Q: The target is a bacterial protein annotated as dihydrolipoamide dehydrogenase: MRVSFPMFVNKTKTMNKKMIFGGLFLAFFSPAIIAQELPAPSPAAEVEQRVGLTDIEIDYSRPGVKGREIFGGLEAYGEVWRTGANAATKIEFSTDAMLGGKEVKAGTYSIFTIPGEESWKFMLNSDENASEPSYKAENNVLELELTPNKIENRESLIFYFDNIKNESADLIFEWADVQLIIPINVKADEQAVENIKNKIAEIEGNFRAYNSAARYYLDTDKDLAQALAWSKKSVEIEARFWNVYTLSLIQNKLGNKKEAIAAAKRSLELAQKDNYAPYIKMNEENIANWSKKK

The starting minibinder is: MVTDEEIEERIEELKEEVLDYIIRNGVAPFLVYVVEDLAIEFFAKYGDDTEKVREEVKKELKYYFTGEDVEQIQALVDEALSEL

Structure prediction before any mutation:
């Protein structure tokens, strides 16, 4: 059964079909290929960042400042701007997320901003193909007020991600002397959590599934008491070095140092019995680290 | 001669490729850890008999995935755990 996880559409990269096959060296002199491949003044770019289990992708074009006055000149204050060049900038979320503390559903959106001297508006629009002439505010699904930071000249407009943590990151926009920082947070919604519980019930008694669900909760900062319960159930059904290792990590994150060390020692013994060096090393490191005084 | 470091690298590659597939195709994300744990288990059991490892991992995938997802993830196992 598929989990009701919002679909991140398979991205089929467009292959450039204009290249001529080798063995006919004269094919490289085709005027049509040369004429069709002129560089764009504002080159296309993509950036993709995984945050937790969410993929976030931005498709945009990168105009240059080229000695112009940008904000307050080329891009007027108080007017809607497609936040880039050529087609509107697009952002895609593979799951529901939080952007600037506001909820956004999984999907693809166009980005629009309204530049201001002291405050910018940042908008996600449900019409992913919107242009400035076709922009409609009623299609905005998210609106933020952002305070711009002043920076040294950023010649080529850029979107990038920084301050990557388990389920958070910063989305950063820079162009000219302006920087915008927008916090991203990703949370499993209630339906995604319910779908995990349903899948576990479907394959009841499967110790690998219990361990995997516990790892998911551990890695995504979900309910650690539930993660512990699933991890204990997994080990109770059948103990392996890898699921006892998971138990040790959960116990440590809960602050149960004695139990964490005990589980790591048990995992170490099992890994030694199976002669599996990577888990021997990891358990030895954790036991040493967790045995130190704070 | 296959080192533990090469095995760990290939398991991490497998995990990343499976997770990308899972996310793109709406499969339950937590199942990536099943694939990882299967690989770890069978490398521990069969060592550098990588053909046997791949065979055993692919057999077990049928209990966790269905339809085209099984076949696609089996192909990722073959690719990531190919000749070490």

A: Every structure and binding outcome here is a prediction, and none comes from measurement.

Q: Is the S82G mutant worse at binding than the starting design?

A: No, they're predicted to be comparable. The binder's Ser82 sits in helix 4, near the end of the chain, and neither it nor the glycine keeps in contact with the target. The binder's Ile40 picks up a contact with the target's Trp242, to no evident benefit. The starting design remains the running best.

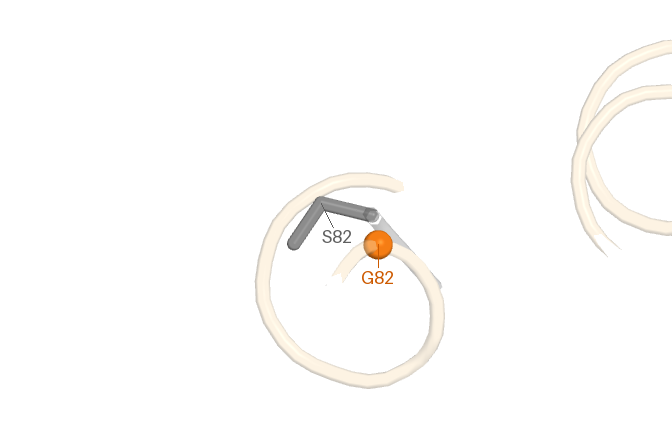
The S82G site has no target residue near enough to draw; close-ups show the old side chain in gray, the new in orange and target residues in blue. Throughout, dashed lines are the polar contacts of just the one model drawn; the text follows the consensus of the predictions, so the two can differ.

Q: Does P29Q make the binder–target association less stable?

A: Yes, association is predicted to be far less stable, with no reliable placement of the binder. Its Pro29, in helix 2, only grazes the target's Leu53 and Tyr216, which hardly explains so large a loss. Proline's rigid backbone may help position the neighbouring interface residues.

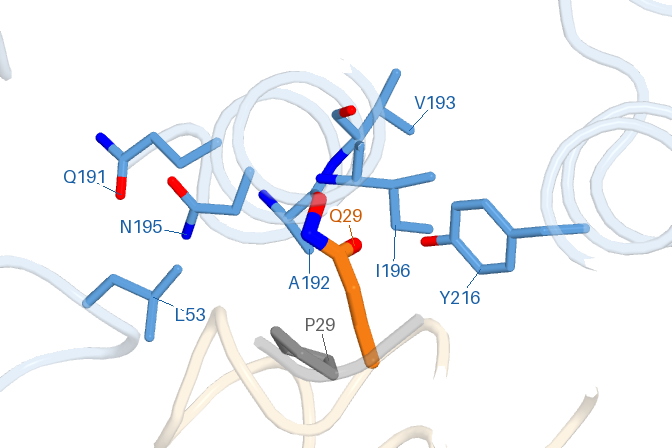
P29Q is shown with nearby target residues, including Leu53, Ile196 and Tyr216.

Q: How does E79K alter the way the binder recognises the target?

A: Predicted recognition is essentially unchanged, and the mutation isn't kept. It reverses a charge in the binder's helix 4, but neither glutamate nor lysine makes a lasting target contact there.

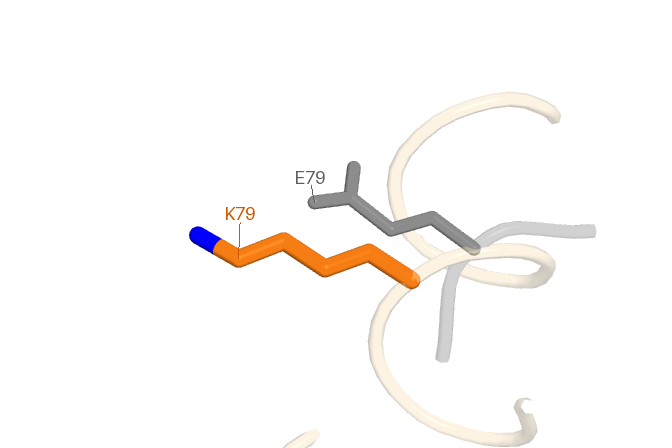
The E79K site is shown, with no target residue close enough to draw.

Q: I'm thinking about I7F, L19Y and Y33Q together. Worth it?

A: Probably not; binding is predicted to fall sharply, leaving no convincing complex. In the binder's helix 1, Ile7 only brushes the target's Tyr276, and Leu19 has no regular partner. Its Tyr33, in helix 2, lies against the target's Ser212, Arg215 and Tyr216 and hydrogen-bonds to Asp219. Losing that ring is a plausible cause, but this mutant can't separate the three mutations.

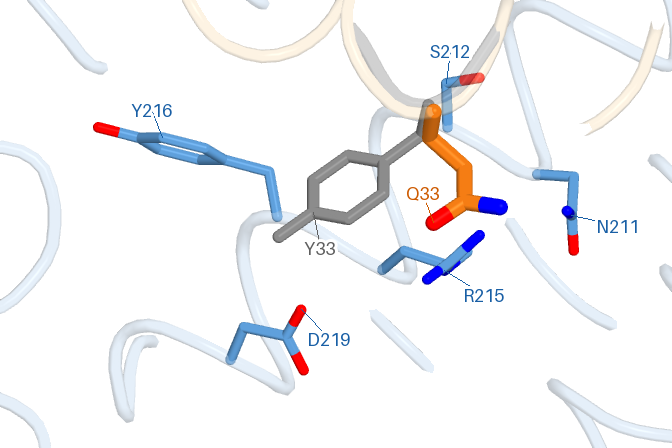
Y33Q is overlaid on the earlier design's pose, beside target residues Asn211, Ser212, Arg215, Tyr216 and Asp219.

Q: Do R24K, Y63P and A80V bring about stronger binding than that of the running best?

A: Yes, stronger binding is predicted, and this mutant becomes the running best. In binder helix 1, Lys24 reaches the target's Val3, whereas arginine had no stable contact. In helix 3, Tyr63 only skimmed the target's Ile203, while the Pro63 backbone accepts a hydrogen bond from the target's Lys199. Position 80, in helix 4, stays out of the interface, and the binder's Ile40 gains contact with the target's Trp242. The new contacts may help, but no single mutation can take the credit.

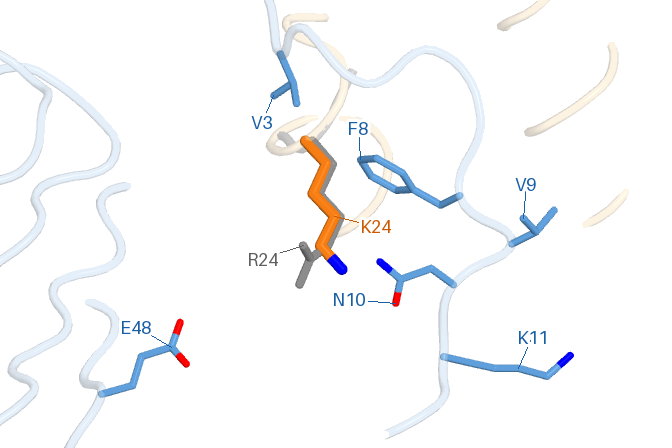
R24K is shown with target residues Val3, Phe8, Val9, Asn10, Lys11 and Glu48.

Q: With those carried forward, is the L38W mutant worse at binding than the running best?

A: Yes, far worse in the prediction, which finds no clear binding position. The binder's Leu38, in helix 2, rests against the target's Arg208. Tryptophan can stack on arginine, but here its much larger ring probably lacks room.

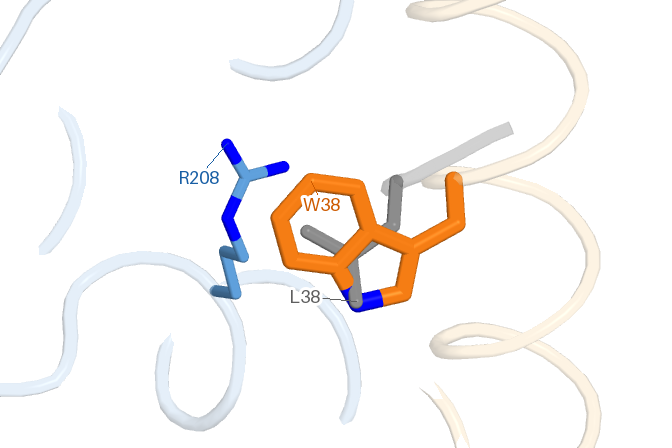
L38W is shown beside the target's Arg208.

Q: Do E36I, D37T and P63R make the association less stable?

A: Yes, it's expected to be much less stable, and the bound arrangement becomes uncertain. The binder's Glu36 and Asp37, in helix 2, form salt bridges with the target's Arg215, which isoleucine and threonine cannot do. Arg63 also puts a positive charge where the binder's proline met the target's Lys199. Any of these could contribute.

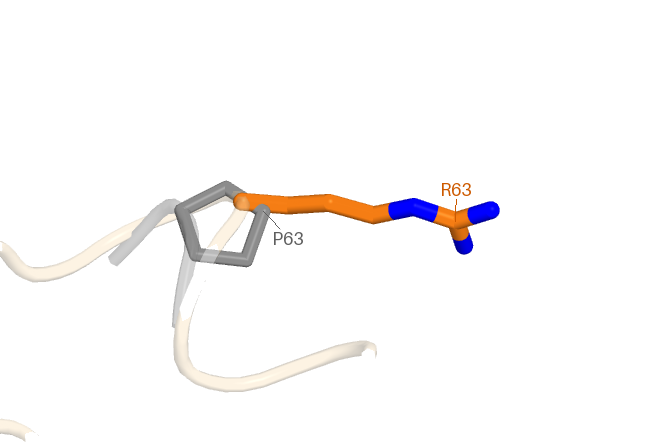
P63R is overlaid on the earlier design's pose, with no target residue near enough to draw.

Q: How does F30L alter recognition of the target?

A: Predicted recognition worsens greatly, and the mutant can't be placed with confidence. The binder's Phe30, in helix 2, nestles among the target's Ile196, Lys199, Ser212, Ala213 and Tyr216. Leucine is hydrophobic too, so this spot seems to need the size and flat shape of the ring.

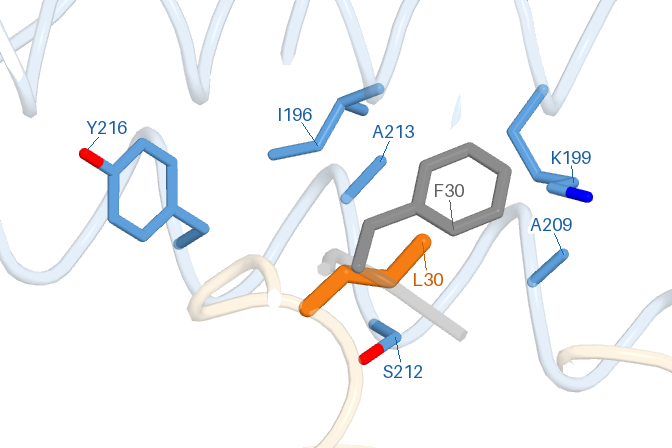
F30L is shown among target residues Ile196, Lys199, Ala209, Ser212, Ala213 and Tyr216.

Q: Would combining I7F, I40M and Y64W be worth it?

A: Probably not; a large drop in binding is predicted, with no well-defined complex. The binder's Ile7 lightly touches the target's Tyr276, and its Ile40, in helix 2, sits against the target's aromatic Phe241, Trp242 and Tyr279. Its Tyr64, in helix 3, contacts the target's Ile203, Asn206 and Arg208 and hydrogen-bonds to Asn206. Flexible methionine or the larger rings may fit poorly, but their effects can't be told apart.

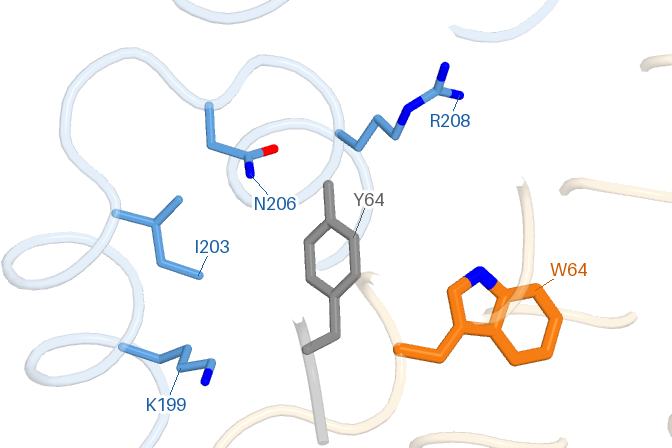
Y64W is overlaid on the earlier design's pose, with target residues Lys199, Ile203, Asn206 and Arg208.

Q: Does Y33E give stronger binding than the running best?

A: No, predicted binding weakens severely, and no dependable complex emerges. Glutamate might seem a good partner for the target's Arg215. However, it removes the binder ring that lay along the target's Ser212, Arg215 and Tyr216, and its charge probably repels the target's Asp219, the tyrosine's hydrogen-bond partner.

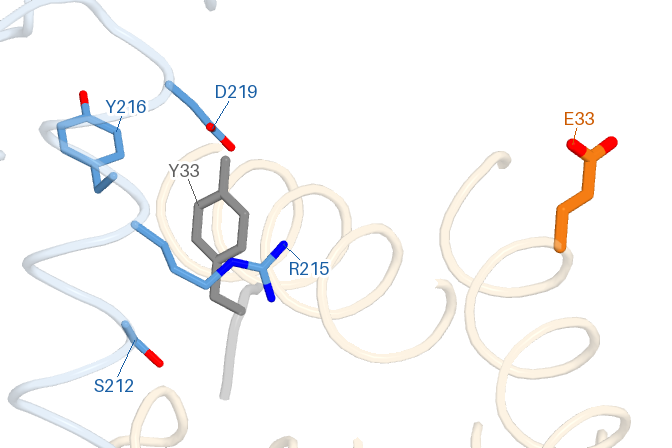
Y33E is overlaid on the earlier design's pose, with target residues Ser212, Arg215, Tyr216 and Asp219.

Q: Is the mutant with I23L, E41V and E68I worse at binding?

A: Yes, it's predicted to be much worse, with its position on the target unresolved. The binder's Ile23, in helix 1, just reaches the target's Arg50 and Leu53, and its Glu68, in helix 4, has no consistent contact. Its Glu41, in helix 2, forms salt bridges with the target's Arg208 and Arg240. Valine can't replace those, making E41V a likely but unproven cause.

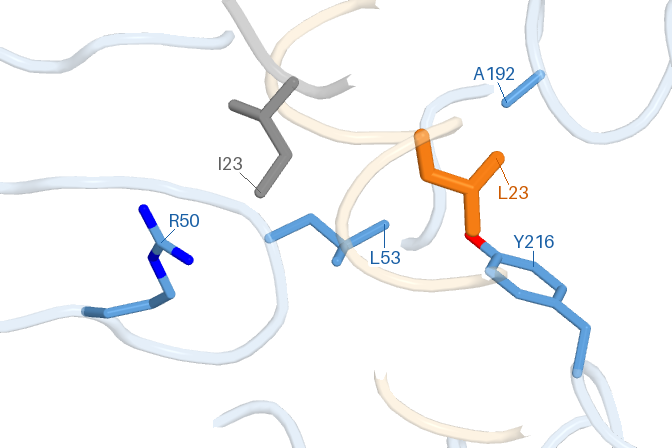
I23L is overlaid on the earlier design's pose, with target residues Arg50, Leu53, Ala192 and Tyr216.

Q: Does Y64F make the association less stable?

A: No, the modelled association becomes more stable, and this mutant is the new running best. The binder's Phe64 keeps the ring against the target's Ile203, Asn206 and Arg208, while giving up the hydroxyl and the hydrogen bond to Asn206. That bond appears dispensable. The contacts alone don't explain the gain, though a less polar ring of similar size may be easier to bury.

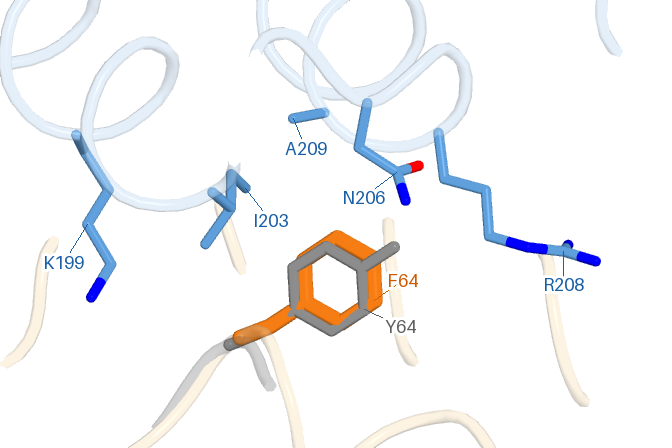
Y64F is shown with target residues Lys199, Ile203, Asn206, Arg208 and Ala209.

Q: How does D37T on its own alter recognition?

A: Recognition is predicted to be far poorer, with no trustworthy docking position. The binder's Asp37 forms a salt bridge with the target's Arg215, hydrogen-bonds to its Asn211 and touches its Trp242. Neutral, branched threonine presumably can't sustain that network. This mutation could therefore account for the earlier loss with E36I and P63R, though it doesn't clear those two.

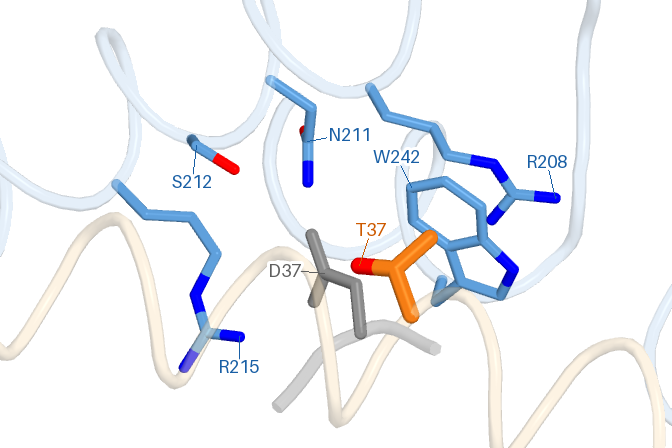
D37T is overlaid on the earlier design's pose, with target residues Arg208, Asn211, Ser212, Arg215 and Trp242.

Q: What about Y33N for the binder? Worth it?

A: Probably not; predicted binding falls steeply, and the binder has no settled place on the target. Asparagine can form hydrogen bonds, but it is probably too short to reach the target's Asp219 or cover its Ser212, Arg215 and Tyr216. Since a neutral replacement suffers as glutamate does, the shared problem seems to be the loss of tyrosine's ring and reach.

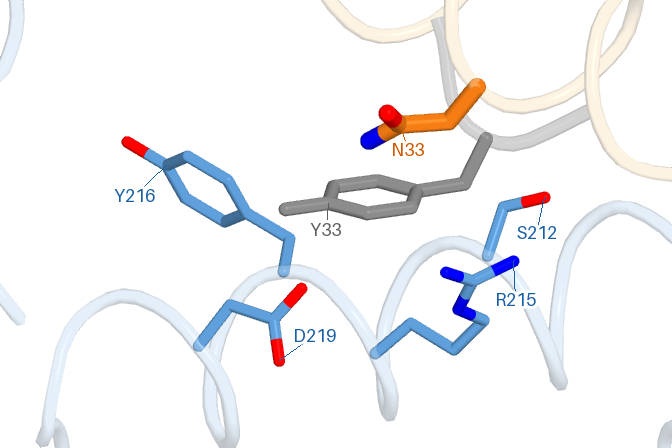
Y33N is overlaid on the earlier design's pose, with target residues Ser212, Arg215, Tyr216 and Asp219.

Q: Which design is best overall?

A: The one carrying R24K, Y63P, Y64F and A80V. It is predicted to bind far better than the starting design, with a confidently modelled interface. Its sequence is: MVTDEEIEERIEELKEEVLDYIIKNGVAPFLVYVVEDLAIEFFAKYGDDTEKVREEVKKELKPFFTGEDVEQIQALVDEVLSEL

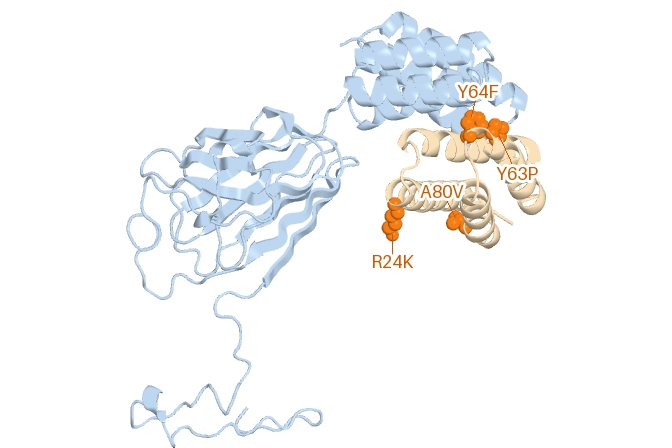
The whole final complex shows the target in pale blue and the binder in pale orange, with side chains that differ from the start as orange spheres.

Q: What does this target want from a binder?

A: The predictions favor an interface carried by binder helix 2. Phe30 supplies a large ring between the target's Ile196 and Tyr216, Tyr33 a ring with a hydroxyl for the target's Asp219, and Asp37 a short acid for the target's Asn211 and Arg215. Single mutations support each of these, along with the binder's rigid Pro29 and moderately sized Leu38.

The models also pair the binder's acidic Glu36 and Glu41 with target arginines, and its hydrophobic Ile40 with the target's Phe241 and Tyr279, though these positions change only in combined mutants. In binder helix 3, phenylalanine is favored over tyrosine at position 64. The binder's Lys24, Pro63 and Val80 are supported only as a group, and none is among the final design's main contacts.

The mutations at binder positions 79 and 82 make little predicted difference. The changes to avoid are in helix 2: swapping its interface rings for smaller side chains, neutralising the acids that face target arginines, replacing Pro29 or crowding position 38.